# Substitutions in an antibody Fv against the KBTBD12 BACK domain

The target was the BACK domain of human Kelch repeat and BTB domain-containing protein 12: CLGIYYFAKQIGAEDLSDRSKKYLYQHFAEVSLHEEILEIEVHQFLTLIKSDDLNISREESILDLVLRWVNHNKELRTVHLVELLKQVRLELVNPSFLRQALR

The starting binder was an antibody Fv: VH: QVQLQQSGPRLVRPSQTLSLTCAISGDSSSLSKHIYSWIRQSPSRGLEWLGRTFYSRKWKNDYAVSVKSRITVNPDTSRNQFTLQLNSVTPEDTALYYCARRLGDIEDFEWDFEYWGQGTLVTVSS VL: QSALTQPASVSGSPGQSITISCTGTSSDVRDMEDVSWYQQHPDKAPKVLLYEVSKRASGVSSRFSGSKSGNTASLTISGLQAEDQADYHCSSITSDNKWVFGGGTKLTVL

Computed backbone of the complex, before any changes:
Amino acid sequence: CLGIYYFAKQIGAEDLSDRSKKYLYQHFAEVSLHEEILEIEVHQFLTLIKSDDLNISREESILDLVLRWVNHNKELRTVHLVELLKQVRLELVNPSFLRQALR
Amino acid sequence: QVQLQQSGPRLVRPSQTLSLTCAISGDSSSLSKHIYSWIRQSPSRGLEWLGRTFYSRKWKNDYAVSVKSRITVNPDTSRNQFTLQLNSVTPEDTALYYCARRLGDIEDFEWDFEYWGQGTLVTVSS
Amino acid sequence: QSALTQPASVSGSPGQSITISCTGTSSDVRDMEDVSWYQQHPDKAPKVLLYEVSKRASGVSSRFSGSKSGNTASLTISGLQAEDQADYHCSSITSDNKWVFGGGTKLTVL
């Protein structure tokens, strides 16, 4: 789904892109576990996490995704960590999860 | 200075819905900046956390497993209050009900219930 | 069934120290790192004493201290006073963001 979204956007197939985007947001908890999401570039990733349309119930999942994305290419992506963490309400993250995630 | 003021009926018949309201005064900050819970207390079960409401991109809930099929907690931002609905009550739901607020500010690192309402004893009987 | 187990009652004389235990009985409260303790006098709402096992809430006397060992957290009250006679509750948060409370301990000051 994520690959189809970016492919459709590259070739200007706006209807396919819009349908893929809706699917992505509706099923974000499932899609965020796939390695494909770690391949998108910073601008697209930041736009994705800023979206109010994300259908995700646990703040821990957003934190996990941010950390996984950064760790997928630490050399190039660590500079973006602070800006990405601003999109996470850390006070809602389970304290045990937070301690483990920040080791 | 912050006060949580509870209201609602004290007697509810079995199979009906228990509804309580918790109004926040003495704090001008948005309802969305804090985390609100309902907790009840009975002699047989002690303190029992029922659920919470909180804001992250939209209003969301977490509910205790024991009541999740029957409970709804809703914010009312226009009235600076939140509500409890507990459906299909039985005499085992007889308890002293509290609303409570957790700080939504991790700076204090207080993952506890700092502010409590006055309590509402609700009796479920025919 | 409470995921946290407390003794039903403890007693002590003025000036003594007493300890109240709180043991995690389920994997959902696995590390007991986020244990809080509440004091509750008759007809009053609970008042937080400690959080994160050993950190005292604002305005709480240093006579109240907390510790843990394994799956058991402990509240210790030193220099016991008549006003300490109350119910004491421990609580923790599960890994899936559910709060749980122990059954409570009634402290009697003799």
């Amino acid at each position: 789904c994520l690959g189809i979204y970016y492919f459709a956007k590259q070739i200007g197939a706006e209807d396919l892109s819009d349908r893929s985007k809706k699917y992505l947001y509706q099923h974000f908890a499932e899609v965020s576990l796939h390695e494909e999401i770690l391949e998108i570039e910073v601008h697209q990733f930041l736009t994705l996490i800023k979206s109010d349309d994300l259908n995700i119930s646990r703040e821990e999942s957003i934190l996990d995704l941010v950390l996984r994305w950064v760790n997928h290419n630490k050399e190039l992506r660590t500079v973006h960590l602070v800006e990405l963490l601003k999109q996470v309400r850390l006070e809602l993250v389970n304290p045990s999860f937070l301690r483990q995630a920040l080791r | 200075q912050v006060q949580l003021q509870q209201s609602g009926p004290r007697l509810v018949r079995p199979s009906q819905t228990l509804s309580l309201t918790c109004a926040i005064s003495g704090d001008s900050s948005s309802l969305s900046k804090h985390i609100y819970s309902w907790i009840r207390q009975s002699p047989s079960r002690g303190l029992e956390w029922l659920g919470r409401t909180f804001y992250s991109r939209k209003w969301k809930n977490d509910y205790a497993v024991s009541v999740k099929s029957r409970i709804t907690v809703n914010p009312d931002t226009s009235r600076n209050q939140f509500t409890l609905q507990l459906n299909s009550v039985t005499p085992e739901d007889t308890a002293l009900y509290y609303c409570a607020r957790r700080l939504g500010d991790i700076e204090d690192f207080e993952w506890d219930f700092e502010y409590w309402g006055q309590g509402t004893l609700v009796t479920v009987s025919s | 069934q409470s995921a946290l187990t407390q003794p039903a009652s403890v007693s002590g004389s003025p000036g003594q120290s007493i300890t109240i235990s709180c043991t995690g009985t389920s994997s959902d409260v696995r590390d007991m790192e986020d244990v809080s303790w509440y004091q509750q006098h008759p007809d009053k709402a609970p008042k937080v004493l400690l959080y994160e096992v050993s950190k005292r809430a604002s305005g709480v006397s240093s006579r109240f201290s907390g510790s843990k060992s394994g799956n058991t957290a402990s509240l210790t009250i030193s220099g016991l006073q008549a006003e300490d006679q109350a119910d004491y509750h421990c609580s923790s948060i599960t890994s899936d963001n559910k709060w749980v409370f122990g059954g409570g301990t009634k402290l009697t000051v003799l």

Heavy- and light-chain residues carry the prefixes H: and L:, and target residues have none. Numbering is sequential along each chain. All structures and outcomes here were predicted, not measured, and real binding may differ.

The site spanned two stretches of helix and loop. Around Ile49 to Glu60, H:Ser56 and H:Arg57 engaged the acidic Glu59. From Gln87 to Arg99, H:Ile35 and H:Phe54 covered Leu92, H:Trp111 lay against Glu91 and Pro95, and L:Asp34 paired with Arg99.

## Step 1: H:F54Y + H:E110Q

With H:F54Y + H:E110Q, the design was predicted to rank below the starting Fv. H:Tyr54 covered Leu92 as the phenylalanine had, and position H:110 made no stable contact before or after losing its charge. Elsewhere, despite some new contacts, the H:Arg57 salt bridge to Glu59 and light-chain hydrogen bonds to Arg58 and Glu60 disappeared. The pair was discarded.

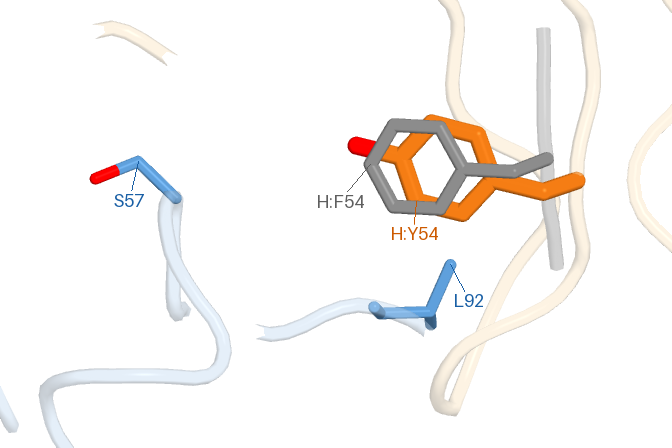
H:F54Y is shown with the old side chain in gray, the new in orange, and target Ser57 and Leu92 in blue. The close-ups each come from a single predicted structure, whose polar contacts are dashed; some don't hold up in repeat predictions, and the text doesn't count them.

## Step 2: H:F54Y

Under H:F54Y alone, predicted binding was essentially unaffected. The ring stayed on Leu92 and the tyrosine added a hydrogen bond to the Ser57 backbone, while H:Ile106 left Leu90. The substitution was not kept, but it implicated H:E110Q, alone or in combination, in the previous decline.

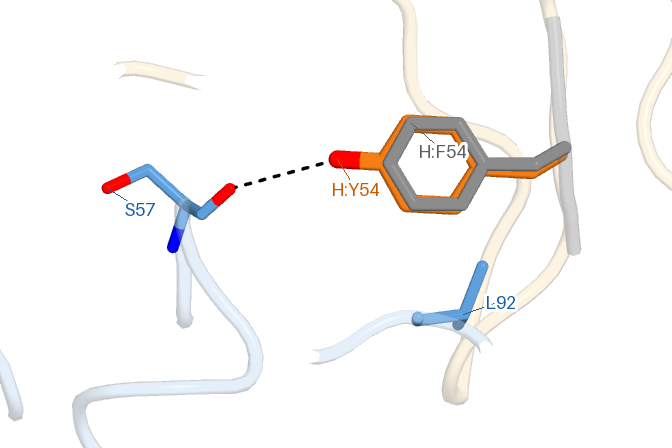
H:F54Y is shown beside target Ser57 and Leu92.

## Step 3: H:Y55D + H:R102N

For H:Y55D + H:R102N, computed binding showed no clear shift, and neither was retained. Position H:55 bonded to Arg89 through its backbone, which probably explains why aspartate could replace tyrosine. H:Asn102 gave up only the arginine's marginal contact with Glu91.

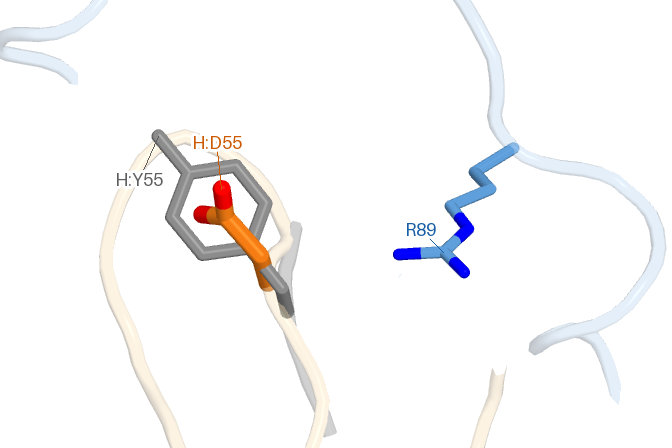
H:Y55D is shown with target Arg89.

## Step 4: L:D31L

L:D31L left the modelled hold on the target about as it was. Leucine, having no polar side-chain atoms, lost the aspartate's hydrogen bond to Ser96. Other contacts came and went, including a new bond from H:Trp111 to the Glu91 backbone. The starting Fv remained the running best.

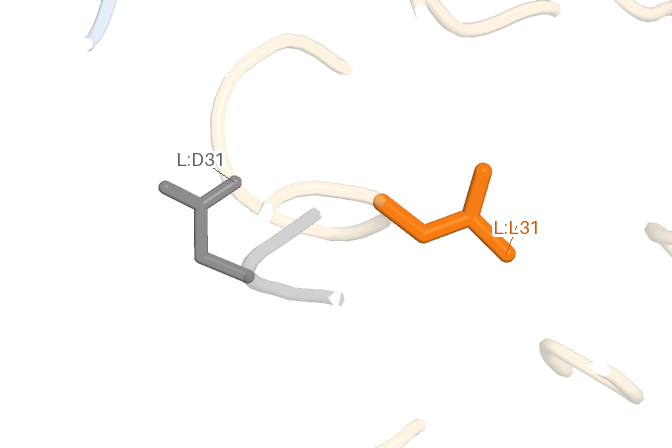
L:D31L is shown with the old binder superimposed on the new pose.

## Step 5: H:I106S

The sequence containing H:I106S was predicted to bind slightly more tightly and became the running best. In CDR-H3, isoleucine had rested against Leu90, whereas serine found no lasting partner. H:Arg57 gained a hydrogen bond to the Ser51 backbone, but that had also appeared in steps 1 and 2, so the contacts offered no clear explanation.

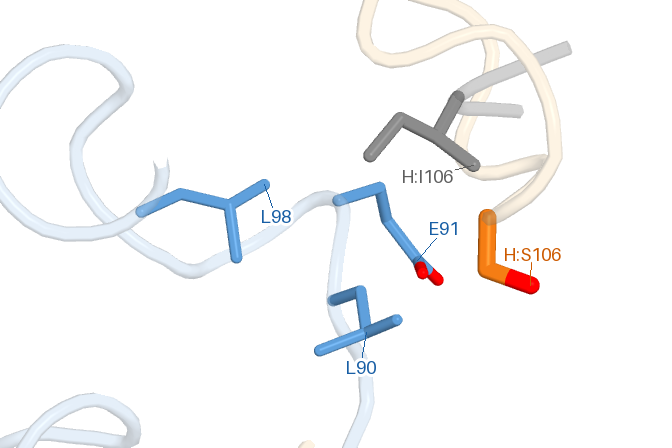
H:I106S is shown near target Leu90, Glu91 and Leu98.

## Step 6: H:F54Y + H:F109L

With H:F54Y + H:F109L, the binder was predicted to rank alongside the running best. H:Phe109 had lain against the hydrophobic Leu90 and Leu98, while the smaller leucine met Glu91 instead. H:Tyr54 again bonded to the Ser57 backbone, possibly offsetting the lost packing. Neither was kept.

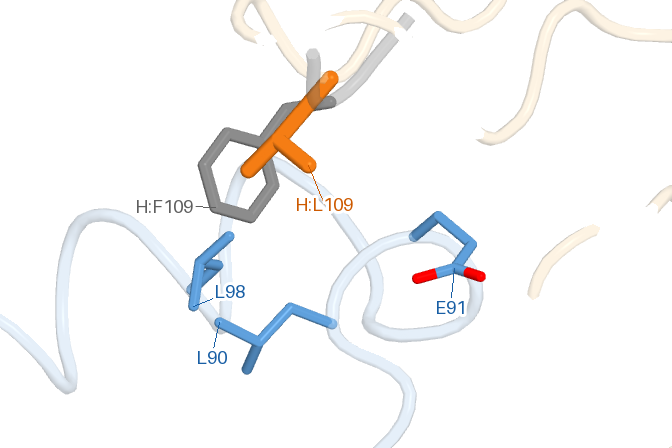
H:F109L is shown with target Leu90, Glu91 and Leu98.

## Step 7: H:S56L + L:E33D

Under H:S56L + L:E33D, predicted binding was worse, and the pair was dropped. H:Ser56 had donated a hydrogen bond to Glu59. Leucine pressed against Ile56, Glu59 and Leu92 but could not replace that bond. L:Asp33, like the glutamate before it, only grazed the target. Covering a carboxylate while removing its partner was a plausible cost, as was a new approach of H:Asp105 to the like-charged Glu91, though neither substitution was tested alone.

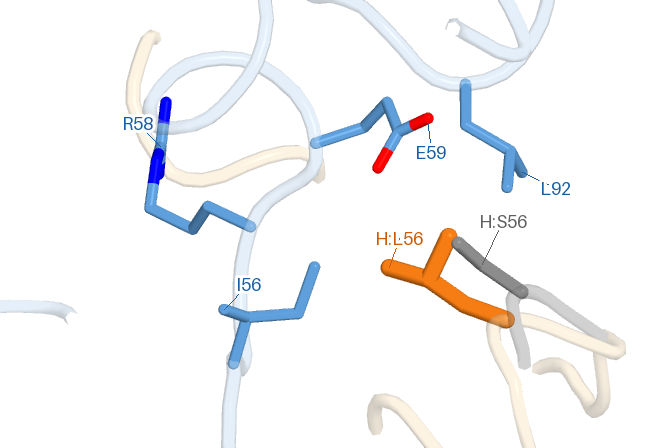
H:S56L is shown among target Ile56, Arg58, Glu59 and Leu92.

## Step 8: H:F54Y + H:R102I

For H:F54Y + H:R102I, computed binding moved slightly upward, and both joined H:I106S in the running best. H:Tyr54 stayed on Leu92. H:Ile102 lost the hydrogen bond that arginine had by then formed with the Glu91 backbone, but H:Trp111 took up that role, and L:Asp34 bonded to the Ser96 backbone. Removing the long, charged side chain may have let neighbors settle, but the gain belonged to the pair.

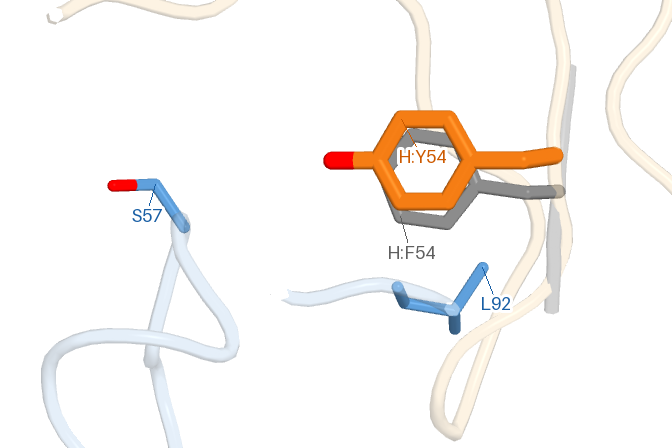
H:F54Y is shown next to target Ser57 and Leu92.

## Step 9: H:K33S + L:D31N

H:K33S + L:D31N left the predicted grip much the same and was not adopted. H:Ser33 made a backbone hydrogen bond to Arg89, which lysine had only brushed, while L:Asn31 lost a faint contact with Ser96. Even a new salt bridge from H:Glu110 to Arg99 brought no net benefit.

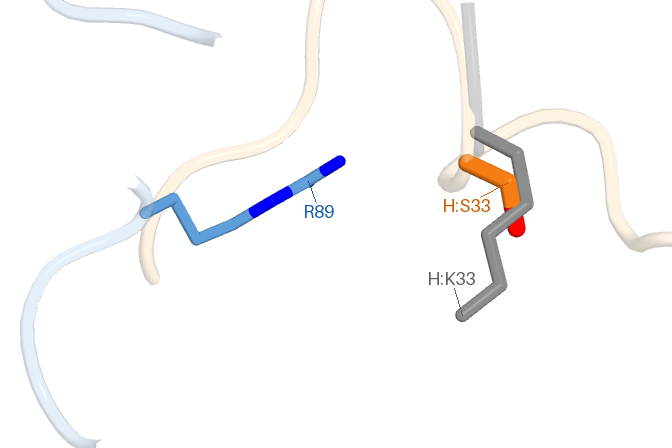
H:K33S is shown beside target Arg89.

## Step 10: H:D112N

The sequence containing H:D112N bound about as tightly in the model and was set aside. Neither the acid nor the amide at this CDR-H3 position engaged the target consistently. H:Arg57 lost its salt bridge to Glu59 and H:Phe109 left Leu98, without evident penalty.

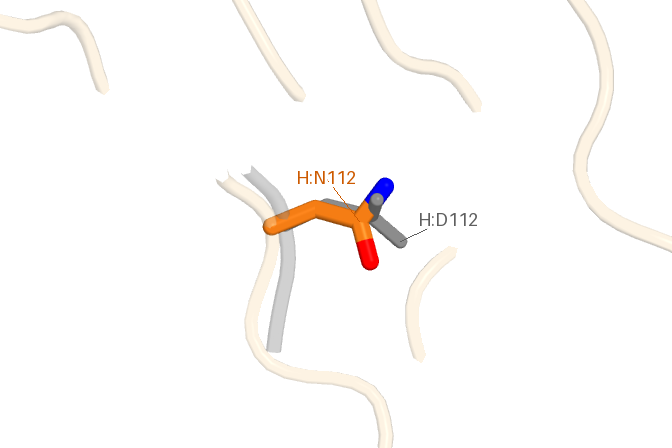
H:D112N is shown with no target residue close enough to draw.

## Step 11: L:T94Q

With L:T94Q, the design was expected to rank level with the running best, and threonine stayed. This CDR-L3 position bonded to target Asn94 through its main chain in both versions, which probably made the longer side chain tolerable.

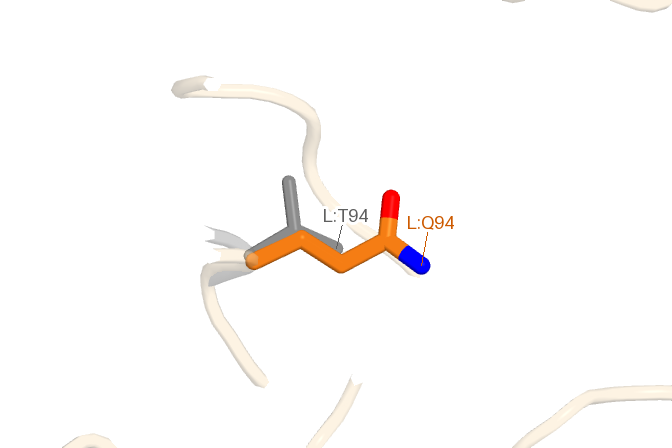
L:T94Q is shown in close-up.

## Step 12: H:S29T + L:R30G

Under H:S29T + L:R30G, modelled binding was little changed. Neither CDR1 position had a persistent target contact before or after, although H:Phe109 parted from Leu98 and L:Asp34 lost its bond to Ser96. The pair was not carried forward.

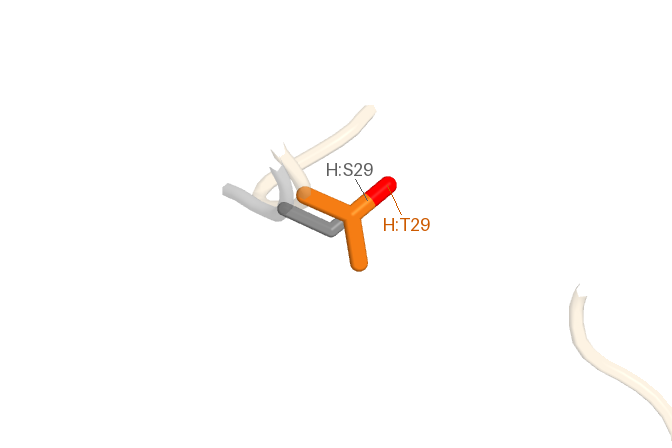
H:S29T is shown without nearby target residues.

## Step 13: H:S29T + H:I35T

With H:S29T + H:I35T, predicted binding edged upward, and both entered the running best. H:Thr29 still made no regular contact. H:Ile35 had packed against Leu92, which the smaller, more polar threonine only skimmed. That packing therefore seemed dispensable, but the contacts did not explain the gain.

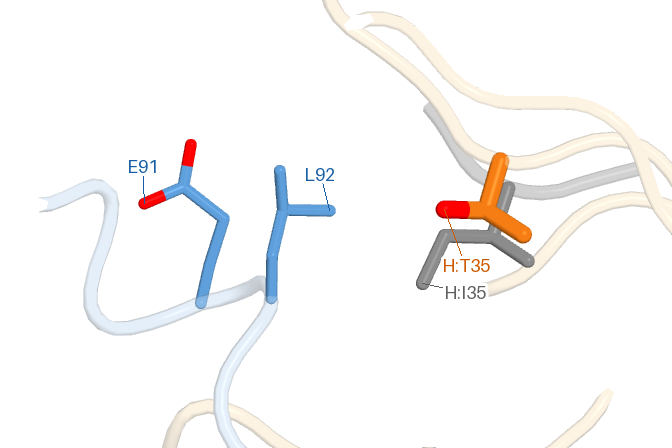
H:I35T is shown near target Glu91 and Leu92.

## Step 14: L:A57P

L:A57P left the computed hold about where it stood and was not retained. Neither alanine nor the more rigid proline made lasting contact from this CDR-L2 position, though H:Phe109 again slipped off Leu98.

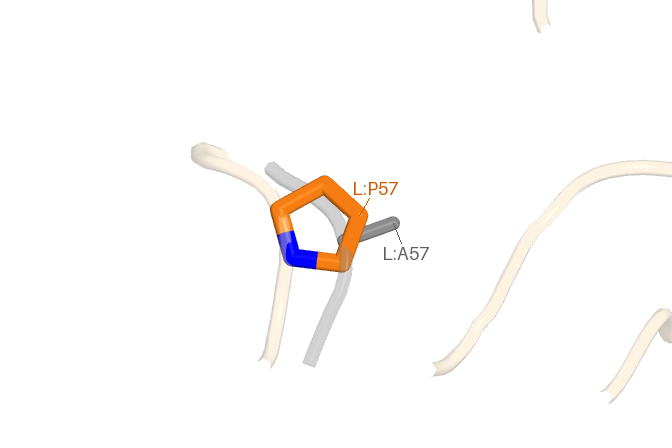
L:A57P is shown with no target residue in range.

## Step 15: H:L103R + H:S106I

The sequence containing H:L103R + H:S106I was predicted to bind slightly more tightly, and both were kept. Position H:103 had no stable contact as leucine or arginine. The restored H:Ile106 grazed Glu91 rather than returning to Leu90, and L:Glu52 came against Arg99. Since small gains accompanied both removing and restoring isoleucine, its value may have depended on the surrounding loop, or the arginine may have contributed indirectly.

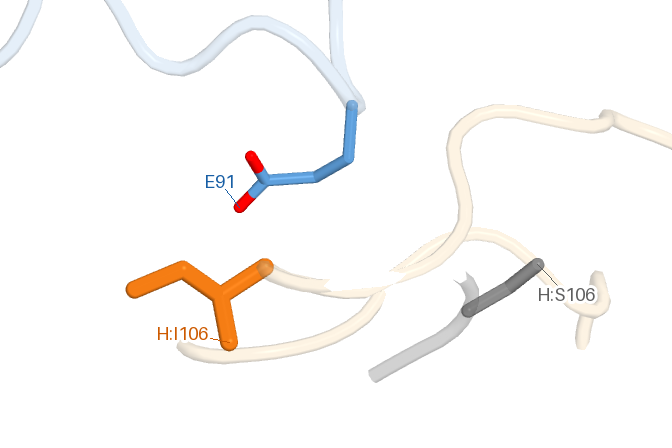
H:S106I is shown near target Glu91, with the old binder superimposed on the new pose.

## The final design

The overall best carried H:S29T + H:I35T + H:F54Y + H:R102I + H:L103R: VH: QVQLQQSGPRLVRPSQTLSLTCAISGDSTSLSKHTYSWIRQSPSRGLEWLGRTYYSRKWKNDYAVSVKSRITVNPDTSRNQFTLQLNSVTPEDTALYYCARIRGDIEDFEWDFEYWGQGTLVTVSS VL: QSALTQPASVSGSPGQSITISCTGTSSDVRDMEDVSWYQQHPDKAPKVLLYEVSKRASGVSSRFSGSKSGNTASLTISGLQAEDQADYHCSSITSDNKWVFGGGTKLTVL

Through slight gains, it came to rank far above the start in predicted binding. Its interface was modelled with moderate confidence.

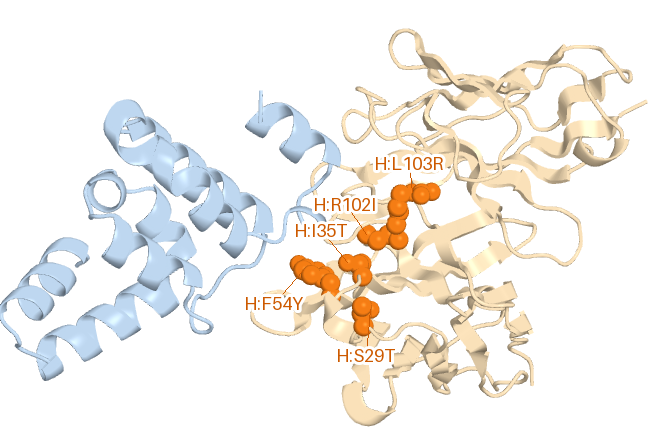
The final complex is shown with the target in pale blue, the binder in pale orange, and side chains that differ from the start as orange spheres.

## What the target wants from a binder

Around Glu59, the predictions favored polar CDR-H2 side chains: a small hydrogen-bond donor at H:56, and an arginine at H:57 that paired with the acid and bonded to the Ile49 and Ser51 backbones. The hydrophobic stretch suited aromatic rings, with tyrosine or phenylalanine at H:54 on Leu92 and H:Trp111 along Leu92 to Pro95. H:Phe109 covered Leu90 and Leu98, although leucine was tolerated alongside H:F54Y.

Arg99 drew acidic partners at H:110, L:33, L:34 and L:52, and L:Asn97 bridged Glu60 and Asn94. Main-chain bonds came from H:32, H:55, L:94 and L:95, and the two of these that were varied accepted other side chains.

The predictions argued against a bulky nonpolar residue at H:56 and against neutralizing H:Glu110, though both warnings came from paired substitutions. They favored preserving these polar contacts while varying heavy-chain loop positions at the edge of the interface, where each gain involved a change.